# Substitutions in a minibinder against the Mll5475 protein

Our target is the Mll5475 protein from Hyphomicrobiales: MESSDADYLYARTSPALLAVHASERAASEFETAMSGDAERWFFAITDMHQALTAALVETLSGTAGIGALTERNQKQWLGHFNHTPGCQPPNQYRIVEFETLVDRAVDVANVHNMHGTLKLTEAESRDILRLNEFRNDLAHVKPRGWSLEIAGLPRIFGAAANAMRQLFDMAPLRLHLDDDQIQRADKAITLIANRMAAVSSARVD

We start from this 70-residue minibinder: GLDLDKLTKEDLKLAKKFFNTAQFAFPGMPNPADKKFVEESKKIAKEIIKKTKNKELKAIMKINLKQLEN

Here is the predicted structure of the unmutated complex.
């Protein structure tokens, strides 16, 4: 029987869909922050981190769906897929922390990097990990004010945009998204990347 | 790995249809009771396996079909 009533009862999402939506939100907040509304940097950081995390999870999941999981959880799922006697299907997915997602994505030996690896300079890797540090500080609200130094944030977002562009060119994201969704993400990523190219060109010239 | 530039237009269309459906079929979704995603994903995977001449896509579909049948 068609489940039309059940369809309207649920909002559905996925790492690929989250990557698109979070990229759009990140680009919007980034643009506002760059225009001088400095408090928007806090939202831009959160959205950019979500976009990166979602894109990393999708690209690492691979055919078996396990590339972003903890090692213990990978073993549980492989036991299930290999029909190990007495093994039950696991009832959860345990995603590794952001730093491990990045480590796996850049590792040329990782079997889940089917169309190549994420290619980051050492500076870009540091920038992306600093984005994660800023996001972690925001996620754990403390009973104190704090000041965010914003001078380096445009560079950090440039590194993040470069990583996102590479991830969206990989098969997992392209296969999970319609052409319009890919175009929406590309527009958002390009907005951030173009702003940084202009800044970098001015410094060299 | 799967090179999308080597897929026929039909293979790419079917693969996208498969992944758009199957992303909601695997265990761990908050409400897995809606079997329509599982059954439709199995149907599409079997069609791809039967029709495709691309060895990598066929292998990927066989793995996914095995997961859906568990």
């Amino acid at each position: 029987m068609e489940s039309s009533d059940a369809d309207y009862l649920y909002a559905r999402t996925s790492p690929a869909l989250l990557a698109v939506h979070a990229s759009e939100r990140a680009a919007s907040e980034f643009e506002t922050a760059m225009s001088g509304d400095a408090e928007r940097w806090f939202f831009a950081i959160t959205d950019m981190h979500q976009a990166l995390t979602a894109a990393l999870v999708e690209t690492l999941s691979g055919t078996a769906g396990i590339g972003a999981l903890t090692e213990r959880n990978q073993k549980q799922w492989l036991g299930h897929f290999n029909h190990t006697p007495g093994c039950q299907p696991p009832n959860q997915y345990r995603i590794v922390e952001f730093e491990t997602l990045v480590d796996r994505a850049v590792d040329v030996a990782n079997v889940h990097n089917m169309h190549g690896t994420l290619k980051l300079t050492e500076a870009e890797s540091r920038d992306i990990l600093r984005l994660n540090e800023f996001r972690n500080d925001l996620a754990h609200v403390k009973p104190r004010g704090w000041s965010l130094e914003i001078a380096g944030l445009p560079r950090i977002f440039g590194a993040a945009a470069n990583a996102m562009r590479q991830l969206f060119d990989m098969a997992p994201l392209r296969l999970h998204l319609d052409d319009d969704q890919i175009q929406r993400a590309d527009k958002a990523i390009t907005l951030i990347a173009n702003r940084m190219a202009a800044v970098s060109s001015a410094r060299v010239d | 790995g799967l090179d999308l530039d080597k897929l026929t237009k039909e293979d790419l269309k079917l693969a996208k249809k498969f992944f758009n459906t199957a992303q909601f079929a695997f265990p761990g979704m908050p409400n897995p009771a809606d079997k329509k995603f599982v059954e439709e994903s199995k149907k599409i995977a079997k069609e791809i396996i039967k029709k495709t001449k691309n060895k990598e896509l066929k292998a990927i579909m066989k793995i996914n079909l095995k997961q859906l049948e568990n």

Every structure and every effect on binding described here is a computational prediction, and none has been measured.

1. We begin with Asn64Lys, in the binder's third helix. Predicted affinity improves over the starting design. The asparagine only grazes the target's Thr63, whereas the lysine lies against that residue and donates a hydrogen bond to its backbone. The likely advantage is reach, since a longer side chain can offer its carbons for packing and still bring a polar tip to the backbone. We keep Lys64, and this design becomes the running best.

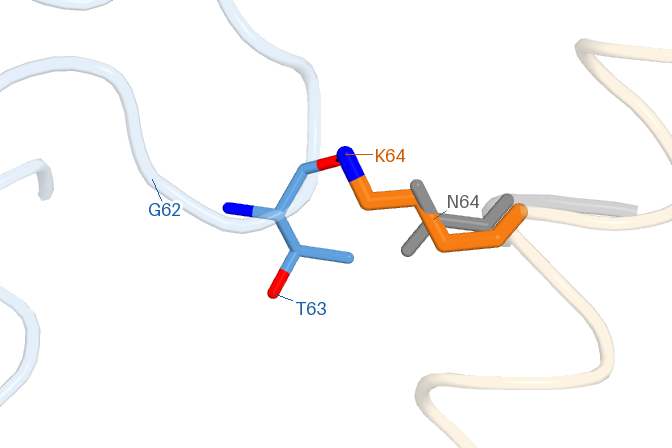
Asn64Lys, with the old side chain in gray, the new one in orange, and the target's Gly62 and Thr63 in blue. Here and below, any dashes link polar atoms that lie close in one sampled model; the text goes by what most predictions agree on, which may be fewer bonds.

2. This step pairs Phe24Asp, in the first helix, with Ile60Asn, in the third. Basically, they push predicted binding far downward. Phe24 rests against the target's Arg12 and Thr13, and Ile60 brushes its Thr63. With both made polar, the binder cannot be placed reliably on the target, so we have no new contacts to read. Lost hydrophobic packing is a plausible cause, but this step cannot divide the blame. We keep neither substitution.

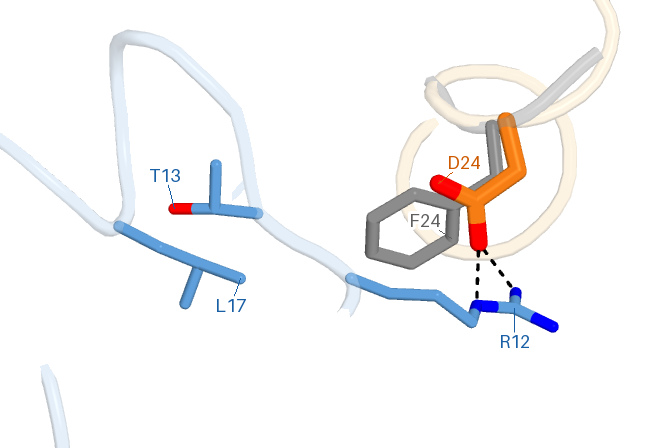
Phe24Asp with the target's Arg12, Thr13 and Leu17.

3. Next comes Ile63Phe, in the third helix, and its computed consequence for complex formation is a gain. The isoleucine contacts the target's Thr63, while the phenylalanine covers the target's Ala64 as well, probably because a ring offers a broader surface. Elsewhere, binder Asp3 comes to rest against target His115, and the backbone of binder Pro27 loses its hydrogen bond to target Tyr93. Phe63 joins the running best.

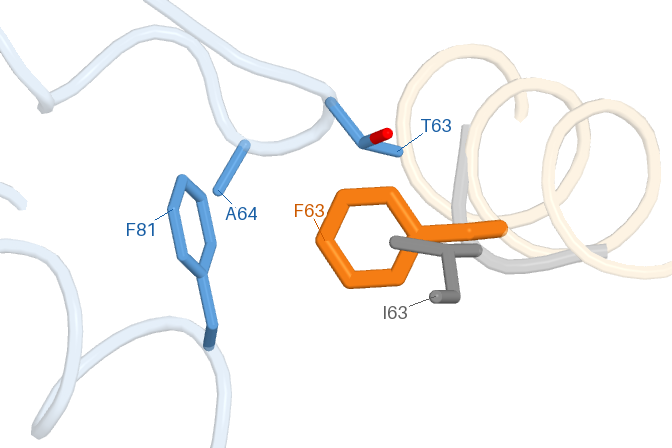
Ile63Phe beside target residues Thr63, Ala64 and Phe81.

4. Now we make Ala33Trp, Lys36Phe and Glu40Phe, all in the second helix. For this binder, the combination is predicted to hinder binding. Where the alanine has no lasting contact, Trp33 lies against the target's Ser3, Ala6 and Asp7 and hydrogen-bonds to that aspartate. Replacing Lys36 removes a positive charge from near the target's Arg12, but also removes a salt bridge to its Asp7. Neither new phenylalanine settles on the target, and binder Asp3 leaves target His115. The lost salt bridge may outweigh what the tryptophan adds, though we cannot separate the effects. All three are dropped.

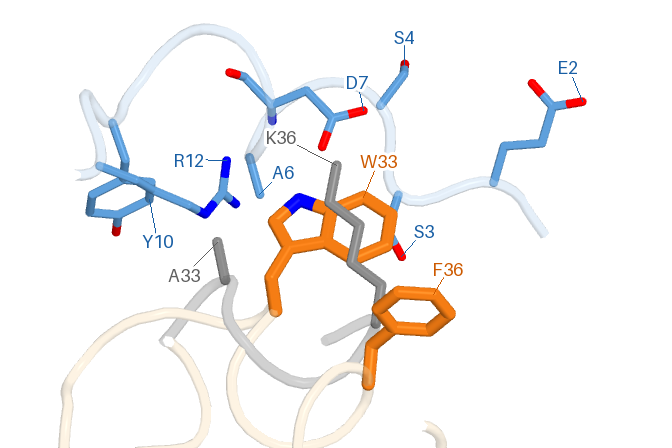
Ala33Trp and Lys36Phe with target residues including Ser3, Ala6, Asp7 and Arg12.

5. The Ala15Leu variant, altered in the first helix, is modelled as a weaker binder than the running best. The leucine turns a glancing contact with the target's Leu175 into real packing, and the backbone of binder Ala33 gains a hydrogen bond to target Arg12. However, binder Asp3 and Leu4 lose their contacts with target His115 and Arg174, respectively. Perhaps the added bulk displaces the binder's N-terminal loop. We stay with Ala15.

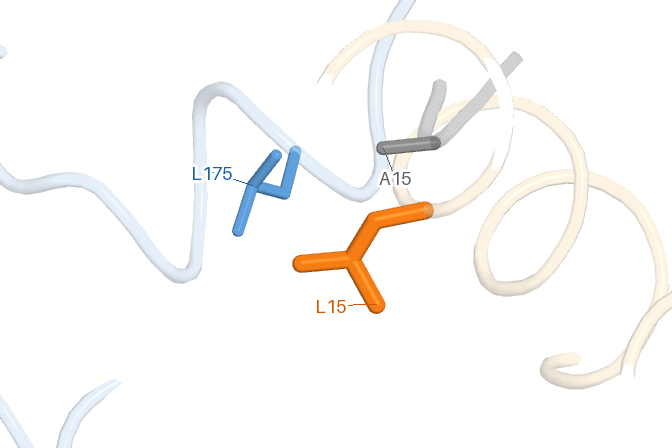
Ala15Leu next to the target's Leu175.

6. Once Lys16Arg is in the first helix, predicted affinity is about unchanged. The lysine already lies against the target's Leu175, hydrogen-bonds to the backbone of its Leu177 and forms a salt bridge with its Asp179. Arginine does all of this and adds a hydrogen bond to the backbone of target Arg174. Binder Leu4 loses contact with that same residue, so gain and loss may cancel. The running best keeps its lysine.

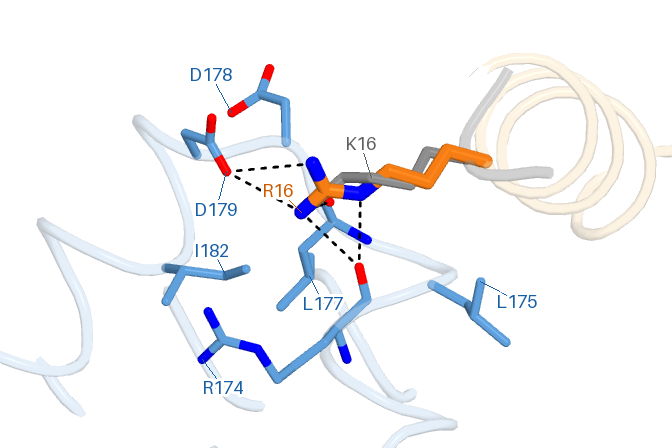
Lys16Arg with target residues including Arg174, Leu175, Leu177 and Asp179.

7. Here Lys16Arg is combined with Asn20Gln, one turn along the helix. Computed affinity improves over the running best. Arg16 makes the contacts we just saw and also meets the target's Asp178. Asn20 only skims this region, but Gln20 settles against target His176, Leu177 and Asp178 and hydrogen-bonds to the Leu177 backbone. Since the arginine alone changes little, we can infer that the glutamine's extra methylene supplies useful reach, either by itself or in partnership with Arg16. Both are carried forward.

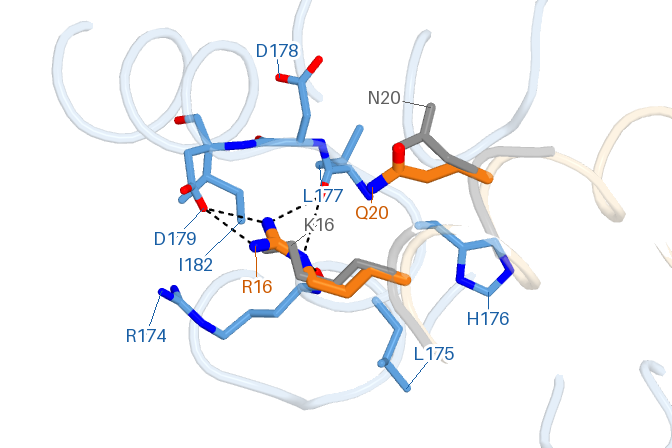
Lys16Arg and Asn20Gln along the target's stretch from Arg174 to Asp179.

8. We turn to Pro27Thr, in the loop after the first helix. Basically, it leaves predicted binding where it is. The proline has only a faint contact with the target's Tyr93, and the threonine has no persistent partner, so there seems to be little at stake for this side chain. Pro27 stays.

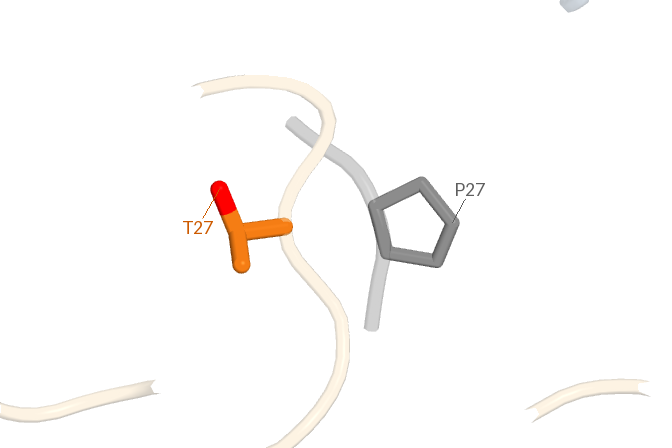
Pro27Thr, with no target residue near enough to be drawn.

9. This step takes Phe24Asp alone, and the predicted consequence for complex formation is a loss. In the running best, the ring lies against the target's Arg12, Thr13 and Leu17. The aspartate holds on to Arg12 and forms a salt bridge with it, but gives up the others. Binder Gln20 also loses its hydrogen bond to the backbone of target Leu177. A complementary charge apparently cannot repay the loss of broad nonpolar packing here, and we retain Phe24.

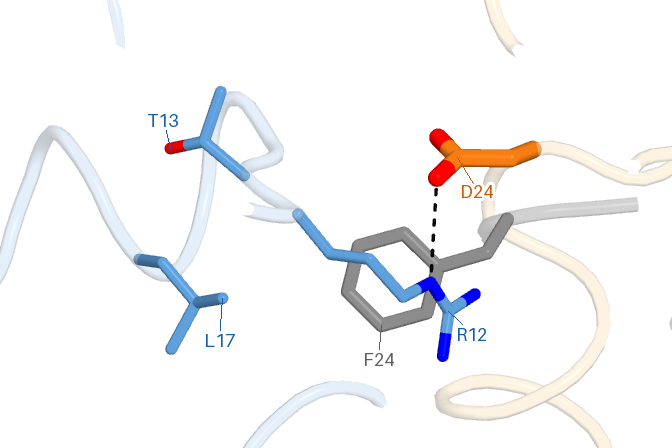
Phe24Asp among the target's Arg12, Thr13 and Leu17.

10. Now we combine Phe26Asn, in the loop after the first helix, with Lys66Phe and Gln67Met in the third helix. For this binder, the set is predicted to help binding. Position 26 has no stable target contact before or after. Phe66 reaches the target's His83, where the lysine has no lasting partner. Met67 gives up the glutamine's hydrogen bond to the backbone of target Ala64, but packs against that residue and stays on target Phe81. This patch seems to suit nonpolar side chains, although no single substitution can take the credit. All three enter the running best.

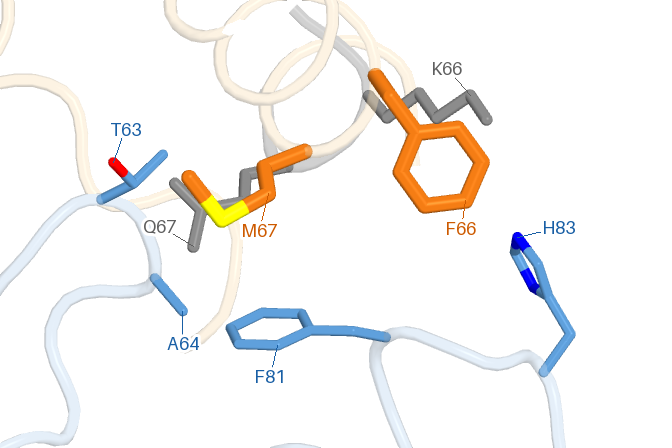
Gln67Met and Lys66Phe with the target's Thr63, Ala64, Phe81 and His83.

11. The variant with Phe24Gln, Ala33Asp and Phe66Tyr, one in each helix, is modelled as a far weaker binder than the running best. Gln24 stays on the target's Arg12 and hydrogen-bonds to the backbone of its Thr13, but loses the ring's packing against Thr13 and Leu17. Ala33 lies against target Tyr10 and has a backbone hydrogen bond to Arg12. Asp33 trades these for a salt bridge to Arg12, at the price of sitting near the like charge of target Asp7. Tyr66 scarcely reaches target His83. Binder Gln20 also loses its hold on target Leu177, although new contacts appear, including a hydrogen bond from binder Gln23 to target Glu58. Lost packing and charge repulsion could both contribute, and we discard the set.

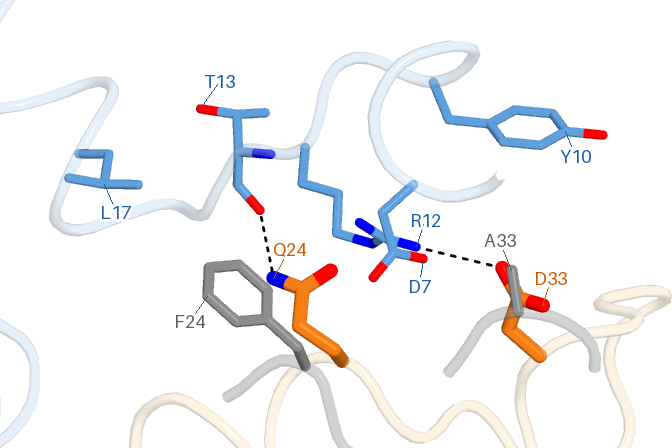
Phe24Gln and Ala33Asp with the target's Asp7, Tyr10, Arg12, Thr13 and Leu17.

12. Once Leu4Gly is in the N-terminal loop and Phe24Ser in the first helix, expected affinity is far lower. Leu4 normally rests on the target's Ala171 and Leu175, and Phe24 on its Arg12, Thr13 and Leu17. For the variant, no trustworthy arrangement of the complex emerges. Glycine and serine are presumably too small to replace those hydrophobic contacts, though their separate costs are unknown. The running best stands.

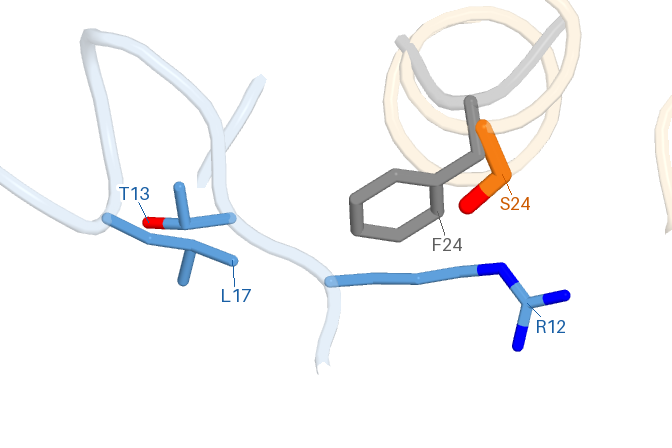
Phe24Ser, overlaid on the earlier design's pose, with the target's Arg12, Thr13 and Leu17.

13. Next are Leu4Ser, Asn26His and Asn70Val, all in loops. Predicted affinity is diminished versus the running best. Ser4 still meets the target's Leu175 but loses its Ala171. His26 just brushes target Tyr93, and Val70 packs against target His80 and His83, which the asparagine only grazes. Meanwhile, binder Gln20 exchanges its packing on target Leu177 and Asp178, and its bond to the Leu177 backbone, for a hydrogen bond to Asp178. The losses around positions 4 and 20 may outweigh the valine's new contacts. None of these substitutions is kept.

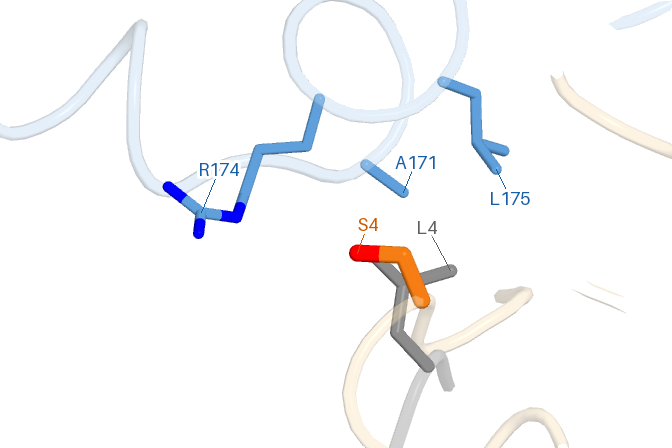
Leu4Ser beside the target's Ala171, Arg174 and Leu175.

14. At the binder's C-terminus we try Asn70Tyr. Basically, computed binding stays level. The tyrosine lies against the target's His80, replacing the asparagine's slight contacts with His80 and His83. The contacts do not explain why firmer packing brings no benefit, though chain ends are often mobile. We keep Asn70.

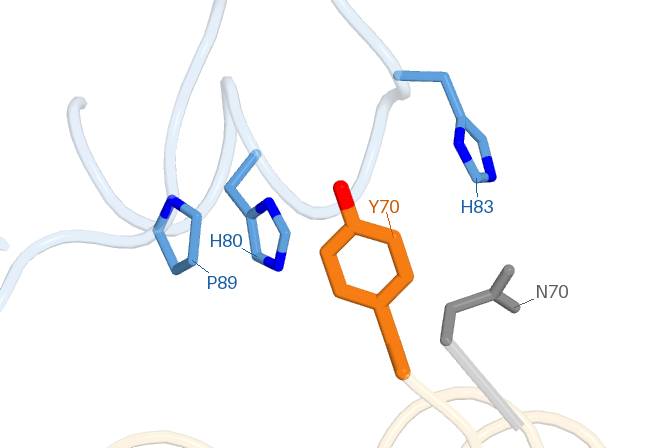
Asn70Tyr with the target's His80, His83 and Pro89.

15. We take Gln23Leu, in the first helix, and the predicted consequence for complex formation is a large loss. The glutamine packs against the target's Ser14 and His176, hydrogen-bonding to the serine and to the histidine's backbone. Leucine is similar in size but has no amide, and it keeps only the His176 packing. Binder Phe24 also loses target Leu17, and binder Phe66 loses target His83, while the binder's N-terminal loop gains contacts. This suggests that Gln23 helps seat the binder by bridging separate stretches of the target. Gln23 stays.

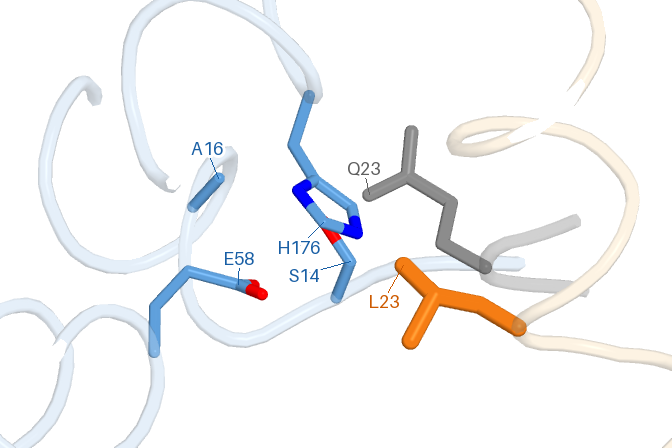
Gln23Leu with the target's Ser14, Ala16, Glu58 and His176.

The best design overall is the one from step 10, which carries Lys16Arg, Asn20Gln, Phe26Asn, Ile63Phe, Asn64Lys, Lys66Phe and Gln67Met. It is predicted to bind far better than the start, and its interface is modelled with confidence.

Here is its sequence: GLDLDKLTKEDLKLARKFFQTAQFANPGMPNPADKKFVEESKKIAKEIIKKTKNKELKAIMKFKLFMLEN

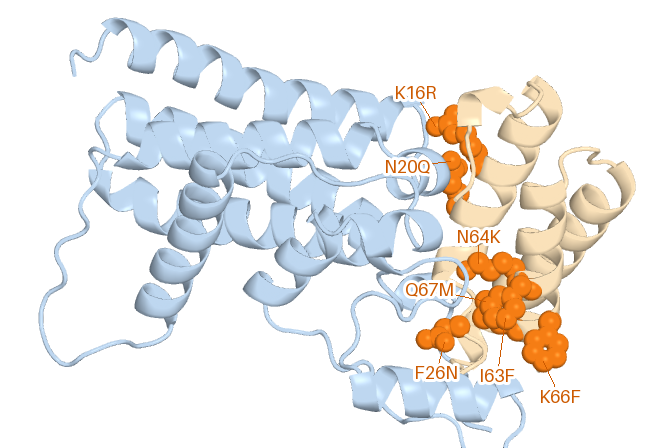
The whole final complex, with the target in pale blue, the binder in pale orange, and side chains that differ from the start as orange spheres.

So what does this target want? On the binder's first helix, the predictions favor long polar side chains that reach the target's backbone from Arg174 to Leu177. These are Gln20, Gln23, which also bonds to target Ser14, and a positive residue at 16, which pairs with target Asp179. Beside them, the predictions favor a large hydrophobic ring at 24, against target Arg12, Thr13 and Leu17. Binder Leu4 and Phe19 cover target Leu175, though Leu4 is never changed alone and Phe19 is never changed at all.

On the second helix, the favored design keeps a small Ala33 against target Tyr10, with Asp34 and Phe37 meeting target Arg12 and Lys36 paired with target Asp7. On the third, the predictions favor Phe63 and Lys64 around target Thr63. They also favor nonpolar Phe66 and Met67 against target His83, Ala64 and Phe81, although that evidence comes from a combined step.

The predictions argue against removing the amide at 23 or making position 24 polar, even to gain a salt bridge. They also disfavor leucine at 15 and the set of aromatics tried on the second helix, while the single changes at 27 and 70 offer little. Several variants add a contact and are still predicted to bind worse, so weigh each new contact against what the rest of the interface gives up.